Mutations in a minibinder modelled against a Thiomonas immunity protein

The target was a Rap1a/Tai family immunity protein from Thiomonas.

Target sequence: MNILQRWRAIGGQKMGSKKLSFLFCITFFFFFFVNKSAQADSHELTTTNMYYTLKNINDLSYSFWQGYVEGVAETSPIYCPPAGNTVGQNVQIVVNWLGSHPKVWIMPPSIAASLALNDAYPCKNK

Starting binder sequence: SEEERKKIIKKLAKKAKKVLKKILEKALKSSKISPDKKEIAKKAFEFLVEKIDRAEKSGRPLSPEGFAGFLLVQIEQMLKAAQ

Here is the predicted structure of the unmutated complex.
Amino acid sequence: MNILQRWRAIGGQKMGSKKLSFLFCITFFFFFFVNKSAQADSHELTTTNMYYTLKNINDLSYSFWQGYVEGVAETSPIYCPPAGNTVGQNVQIVVNWLGSHPKVWIMPPSIAASLALNDAYPCKNK
Amino acid sequence: SEEERKKIIKKLAKKAKKVLKKILEKALKSSKISPDKKEIAKKAFEFLVEKIDRAEKSGRPLSPEGFAGFLLVQIEQMLKAAQ
């Protein structure tokens, strides 16, 4: 069983004893990321995968990429959303912007998401 | 249940903070990183730990899978800051 199948099972339906499998997958992601750099064209963590996953709320990886976008929103120094901004708004900003900017799909997903968010709500005191 | 979600979130946050600390320790021991950049790495560590703590307590609901995606970004940011 590969990591993607295990990841989809955790995010999908069979959640019984899968807490240990979920933690294992998360630990493996952290270990992988720390011990070698992800390639810009990696099939696991790409802007293309982020875009197509977030266009489909029923995708098994939707929650992961939603959280990923929120992580970018919370750490970006160039994103200044108004009070009341939601996770759903951040996702929609990213999806809409990426849909009209296919040239950025070759960039790492954290950079692409940050650019999309900045376009919607740039910080005034730059 | 909500109690089980909180337990998983707490464990994920703890592991992510350990990863951030390991990245910081490696950077602080490196002779190739200037003192100014070591200070940036320390500040990044403190900032990212605070973001993780806020997200753990936040009213912005993330599933455990969503929180994992959130935590991955914090680790990416720490790796960039520790260069």

Every verdict on binding was computed from a predicted structure, and neither structures nor outcomes were measured.

(1) The binder received isoleucine in place of both Leu12 and Leu48 and tyrosine in place of Leu62, and its predicted affinity fell sharply. Leu12, in the first helix, had rested against target Ile26, whereas neither isoleucine found a steady partner and Tyr62 only grazed target Glu70. The binder shifted, and its Phe47 left target Thr75. No single mutation could be blamed, and the starting design remained the baseline.

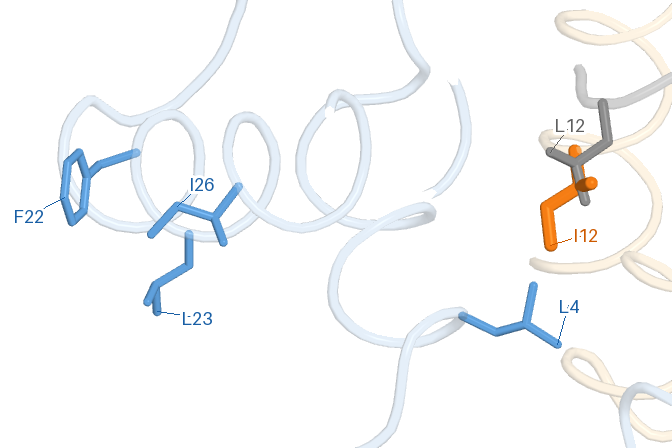
Isoleucine (orange) in place of Leu12 (gray), with target Leu4, Phe22, Leu23 and Ile26 in blue. Throughout, dashed lines are the polar contacts of just the one model drawn; the text counts only contacts that most of the models share.

(2) A mutant with phenylalanine in place of Leu79 was built from the baseline and was predicted to be neither stronger nor weaker. Although the binder shifted, neither side chain at this third-helix position held a steady contact with the target.

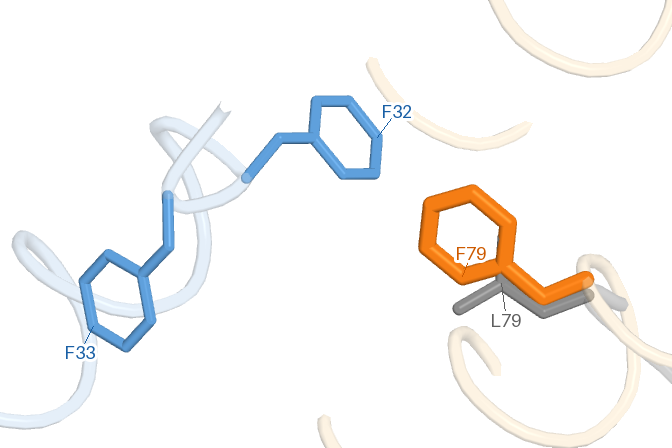
Phenylalanine in place of Leu79, with target Phe32 and Phe33.

(3) With valine in place of Pro64, the mutant was computed to bind about as strongly as the baseline. The proline, early in the third helix, had leaned on target Phe22. Valine gave up that contact, which suggested that it contributed little.

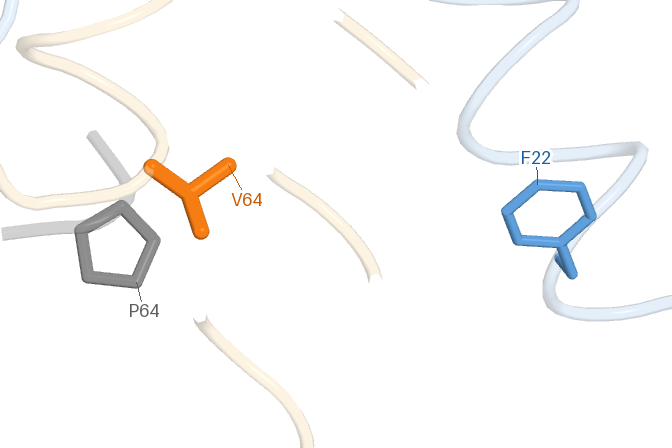
Valine in place of Pro64, with target Phe22.

(4) Methionine in place of Glu4, asparagine in place of Leu72 and aspartate in place of Glu76 left a weaker predicted binder. Position 4 lost its salt bridge to target Lys19, and position 76 its hydrogen bond to target Tyr68. Leu72 had nestled among target Phe33, Leu45, Phe64 and Tyr68, a largely nonpolar patch where the polar asparagine kept only Phe64. The costs could not be separated.

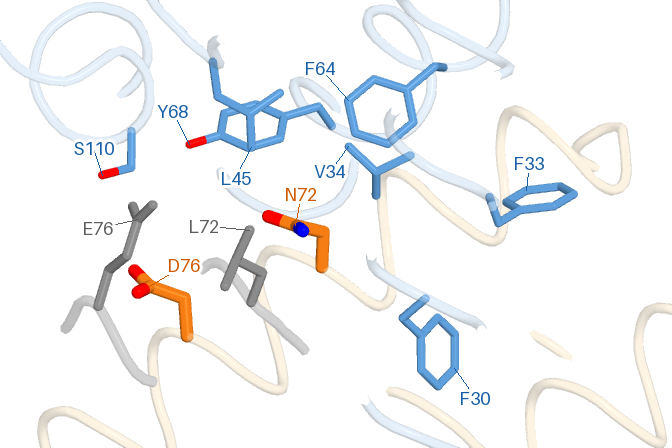
Asparagine in place of Leu72 and aspartate in place of Glu76, with target Phe33, Leu45, Phe64 and Tyr68.

(5) Relative to the baseline, methionine in place of Leu79 made an equivalent binder in the prediction. The flexible side chain, like the leucine, found no lasting partner on the target.

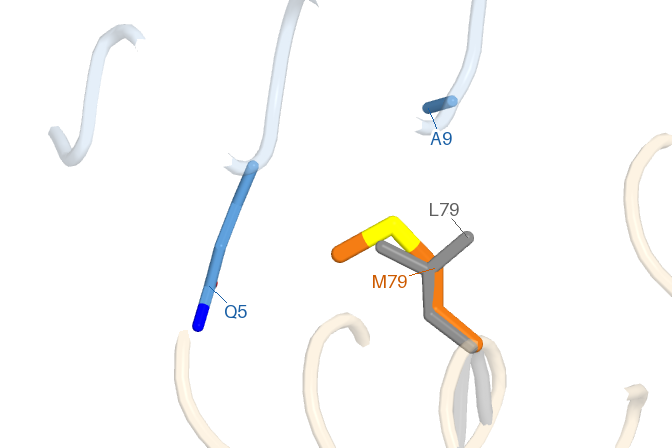
Methionine in place of Leu79, with target Gln5 and Ala9 and the old binder overlaid on the new pose.

(6) The binder took aspartate in place of Glu4, and its modelled affinity held steady. The shorter acid lost the packing and salt bridge with target Lys19 as the binder shifted, so this first-helix ion pair appeared dispensable.

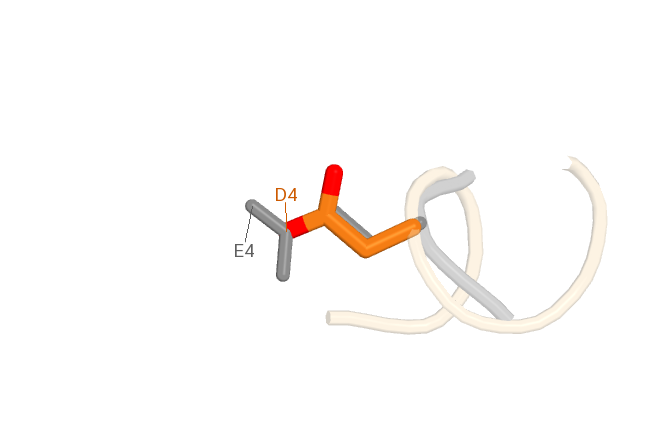
Aspartate in place of Glu4, with the old binder overlaid on the new pose and no target residue near enough to draw.

(7) The mutant built with leucine in place of Glu76 was predicted to be much the weaker binder. Glutamate had both packed against target Tyr68 and hydrogen-bonded to it. Leucine, whose side chain cannot form that bond, merely brushed the tyrosine, and binder Leu72 lost target Leu45. Together with the contact lost by aspartate in mutant 4, this suggested a need for both reach and polarity.

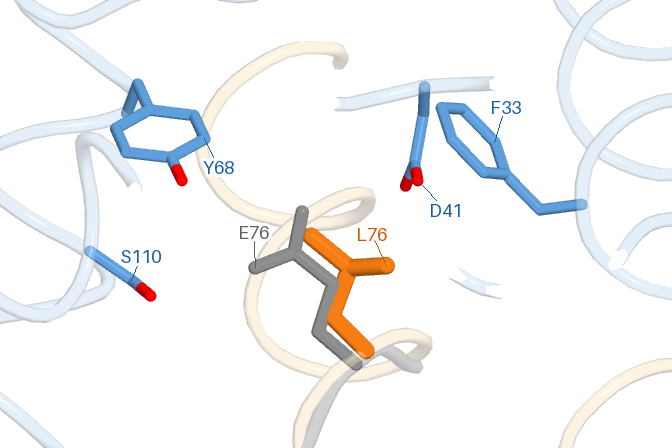
Leucine in place of Glu76, with target Phe33, Asp41, Tyr68 and Ser110.

(8) With tryptophan in place of Glu65, the mutant was expected to bind about as well as the baseline. The large ring kept the contact with target Ser63 and exchanged target Phe22 and Phe64 for Leu4, apparently an even trade.

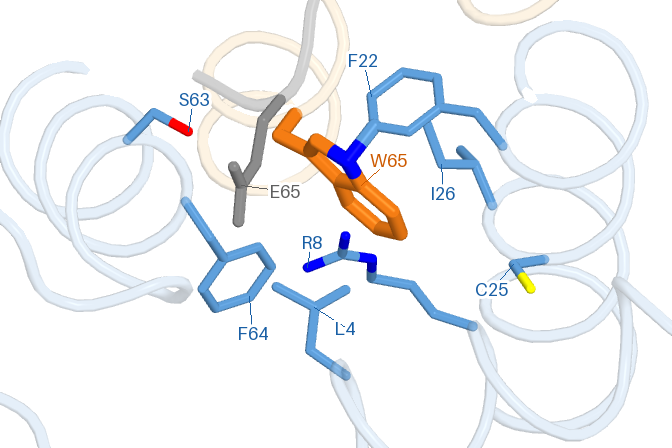
Tryptophan in place of Glu65, with target Leu4, Phe22, Ser63 and Phe64.

(9) Lysine in place of Phe70 left a far weaker predicted binder. From the third helix, Phe70 had lain against target Glu70, Gly71 and Glu74, its backbone hydrogen-bonded to that of target Gly67. A glycine leaves room on a helix for a flat ring, and that fit probably mattered more than attraction to the nearby acids. The mutant could not be placed reliably, so its contacts were unknown.

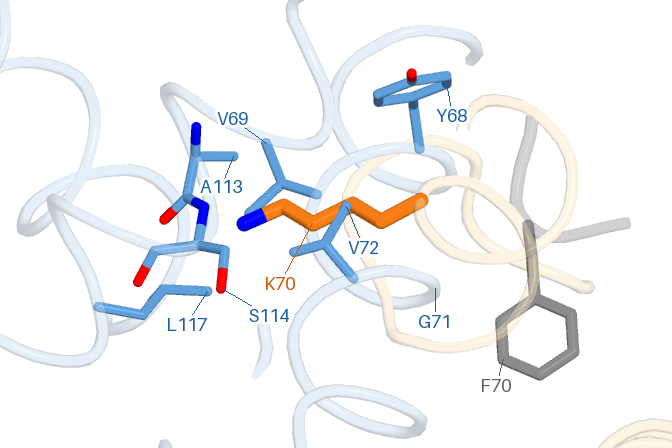
Lysine in place of Phe70, overlaid on the earlier pose, with target Tyr68, Gly71 and Val72.

(10) Aspartate in place of Leu12, isoleucine in place of Glu65 and serine in place of Gly69 made a much poorer modelled binder than the baseline. No trustworthy arrangement of the complex emerged. A charge facing target Ile26 may have been unfavorable, as may added bulk where Gly69 had skimmed target Phe64, Gly67 and Tyr68, but none of the mutations was tested alone.

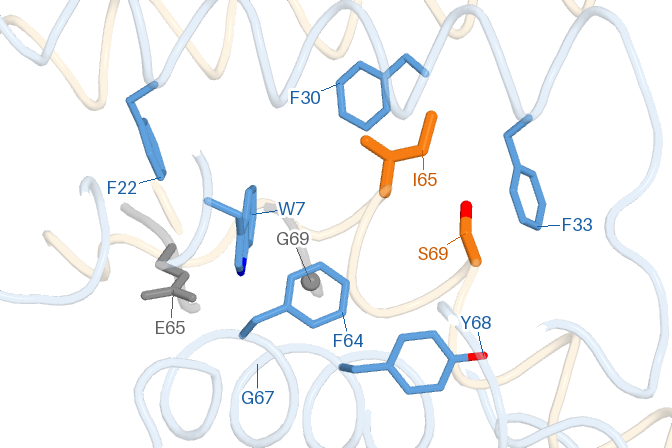
Isoleucine in place of Glu65 and serine in place of Gly69, overlaid on the earlier pose, with target Phe22, Phe64, Gly67 and Tyr68.

(11) The binder received valine in place of Pro64, aspartate in place of Glu65 and tyrosine in place of Gly66, and its computed affinity dropped steeply. Val64 lost target Phe22, Asp65 kept target Ser63 and Phe64, and Tyr66 reached target Gln66, Gly67, Glu70 and Val87. The binder moved, and target Glu74 lost a backbone hydrogen bond from binder Lys51 and a salt bridge from binder Arg60. The bulky ring may have displaced more than it added.

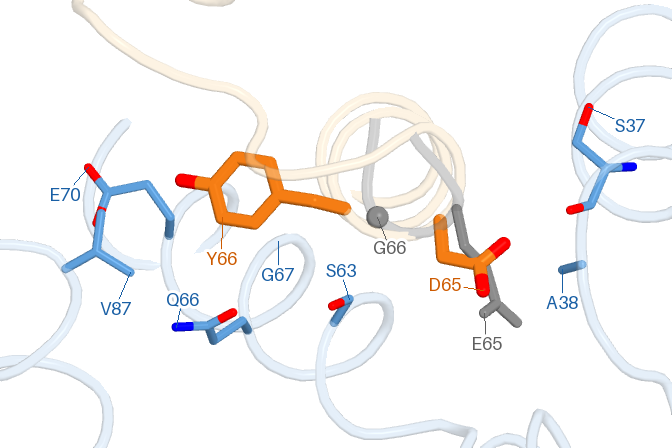
Aspartate in place of Glu65 and tyrosine in place of Gly66, with target Ser63, Gln66, Gly67, Glu70 and Val87 and the old binder overlaid.

(12) Built from the baseline, the mutant with tyrosine in place of Leu71 was predicted to be far weaker. Leucine had packed against target Phe30, while tyrosine made no steady contact in the shifted complex. Its larger, hydroxyl-bearing ring presumably suited this nonpolar spot poorly.

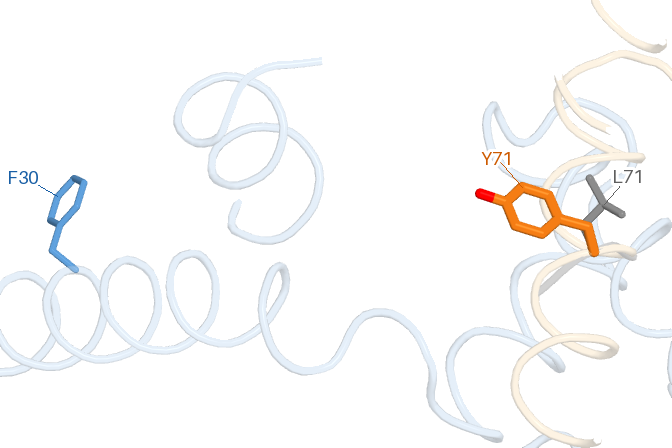
Tyrosine in place of Leu71, with target Phe30.

(13) With tyrosine in place of Leu79, predicted binding roughly matched the baseline. Like the other residues tried there, tyrosine did not engage the target consistently.

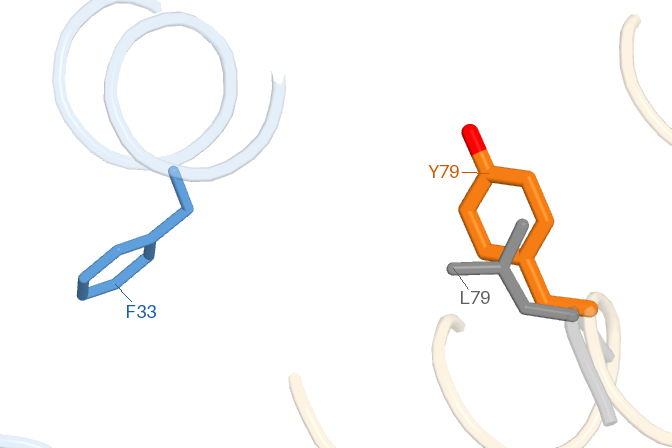
Tyrosine in place of Leu79, with target Phe33.

(14) Aspartate in place of Glu65, on its own, gave a stronger predicted binder, which became the baseline. Glutamate had pressed against target Phe22, Ser63 and Phe64, whereas aspartate only grazed the last two. The shorter side chain may have let the shifted binder settle better, though the contacts alone did not explain the gain. The result also cast further suspicion on Tyr66 in mutant 11.

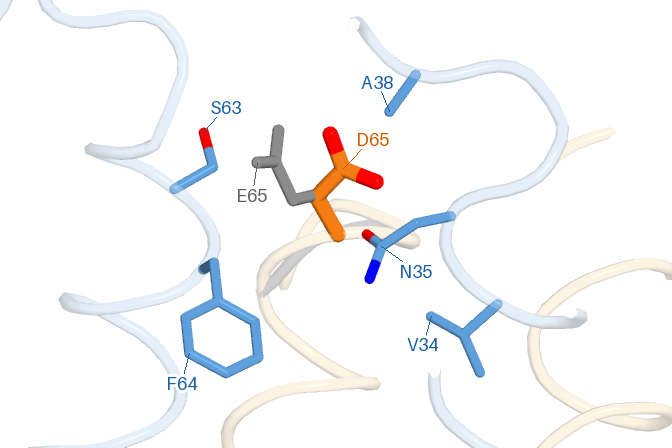
Aspartate in place of Glu65, with target Ser63 and Phe64 and the old binder overlaid.

(15) Relative to the new baseline, valine in place of Gly66 made a far poorer binder in the prediction. Glycine had sat close to target Ser63, Phe64, Gly67 and Tyr68. Valine packed against Ser63, but the binder moved and its loop residue Arg60 lost contacts with target Asn85, Thr86 and Val87. As with tyrosine, there seemed to be too little room for a side chain.

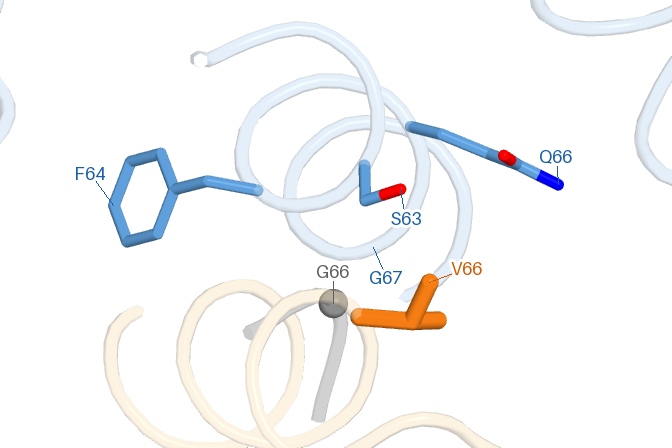
Valine in place of Gly66, with target Ser63, Phe64, Gln66 and Gly67.

(16) The binder took arginine in place of Lys11, leucine in place of Lys51 and glycine in place of Arg60, and its predicted affinity fell greatly. Lys11 had no steady partner, but Lys51, in the second helix, had hydrogen-bonded to the backbone of target Glu74. Arg60 had formed salt bridges with target Glu70 and Glu74 and hydrogen bonds with Asn85 and Thr86. Removing these polar links together was a plausible cause, although the mutant's placement was too uncertain to interpret.

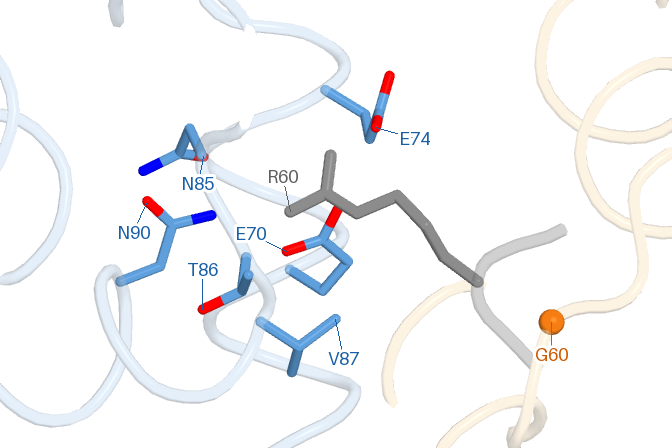
Glycine in place of Arg60, overlaid on the earlier pose, with target Glu70, Glu74, Asn85, Thr86 and Val87.

(17) A mutant was built with glutamine in place of Lys11, methionine in place of Phe47 and valine in place of Glu76, and it was computed to be much weaker. Position 11 stayed out of contact, Met47 lost target Thr75 and Val76 lost target Tyr68. Binder Gln77 met Thr75 in the shifted complex without making up the difference. The loss at position 76 echoed mutant 7, though its share was not isolated.

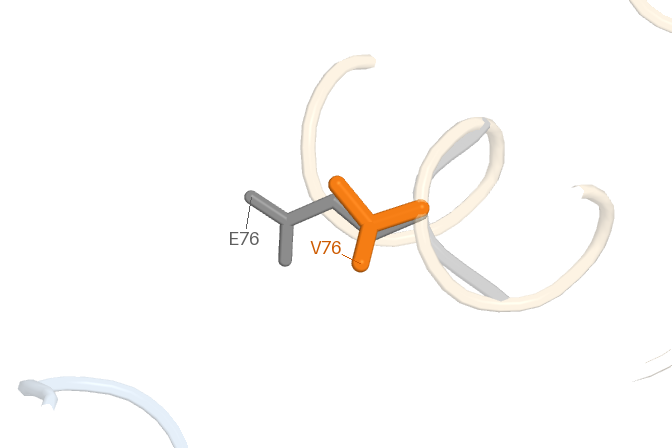
Valine in place of Glu76, with the old binder overlaid and no target residue near enough to draw.

(18) With valine in place of Leu72, methionine in place of Gln74 and lysine in place of Leu79, the mutant was predicted to bind more strongly than the baseline, and all three mutations were carried forward. Val72 kept target Tyr68 and traded Leu45 for Phe64. Met74 packed against target Gly71 and Thr75, which glutamine had only brushed, while Lys79 made no steady contact. Binder Gln77 also gained Thr75, though binder Arg60 lost its salt bridges and a hydrogen bond to the backbone of target Asn85. Closer nonpolar packing may have outweighed those losses, but no one mutation could be credited.

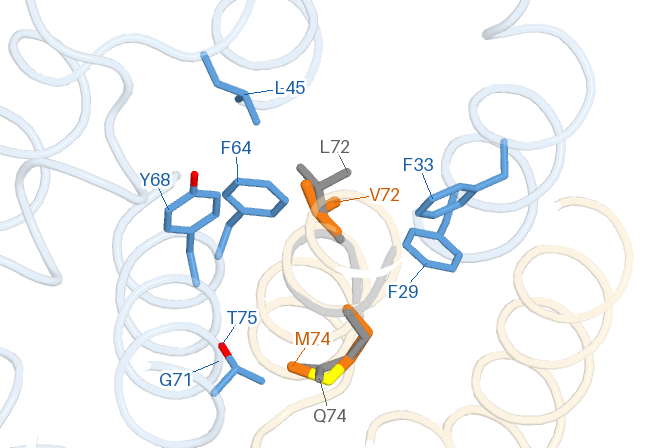
Valine in place of Leu72 and methionine in place of Gln74, with target Leu45, Phe64, Tyr68, Gly71 and Thr75 and the old binder overlaid.

(19) Histidine in place of Leu48 left an about equally good predicted binder and was not retained. A glancing contact with target Thr75 disappeared, and binder Lys51 lost its packing and salt bridge with target Glu74. A new hydrogen bond from binder Gln77 to Thr75 may have compensated.

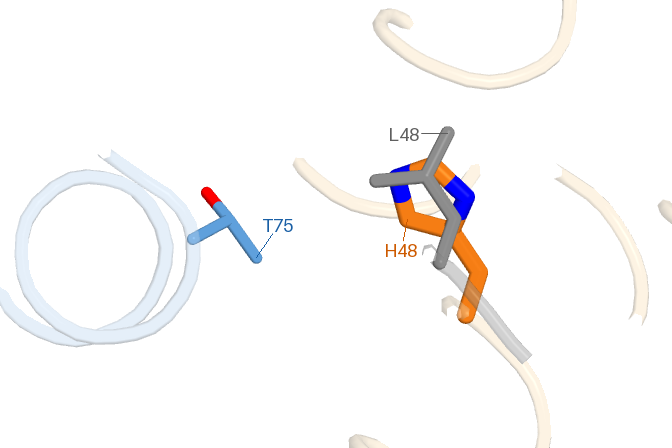
Histidine in place of Leu48, with target Thr75.

The best design overall was mutant 18, carrying Asp65, Val72, Met74 and Lys79. Its interface was modelled with confidence, and it was predicted to bind far better than the starting design.

Final binder sequence: SEEERKKIIKKLAKKAKKVLKKILEKALKSSKISPDKKEIAKKAFEFLVEKIDRAEKSGRPLSPDGFAGFLVVMIEQMKKAAQ

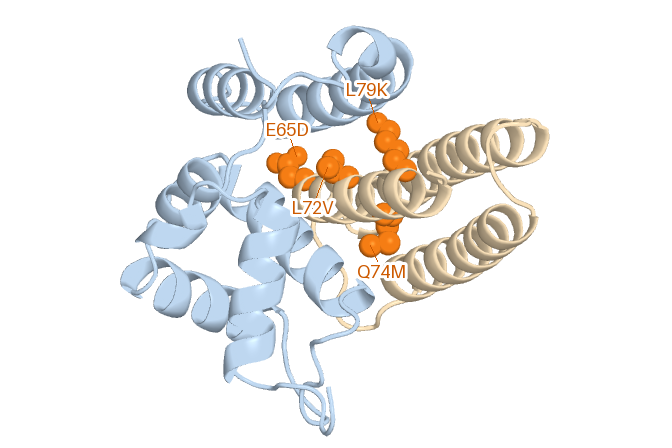
The whole final complex, with the target pale blue, the binder pale orange and the side chains that differ from the start as orange spheres.

The predictions favored a binder whose third helix lay closely along the target from Phe64 to Thr75. On the binder, that meant an aromatic Phe70 over target Gly71, aliphatic side chains at positions 71 to 75 against the target's aromatic rings and helix surface, and a glutamate at 76 able to reach and hydrogen-bond to target Tyr68. They preferred glycine at 66 and the short aspartate at 65, while binder Phe47 and Lys51 supported the interface at target Thr75 and Glu74. Binder positions 4, 48, 64 and 79 tolerated the single mutations tried. The changes to avoid were bulk at 66, lysine at 70, tyrosine at 71, a nonpolar residue at 76 and, less certainly, the joint loss of Lys51 and Arg60.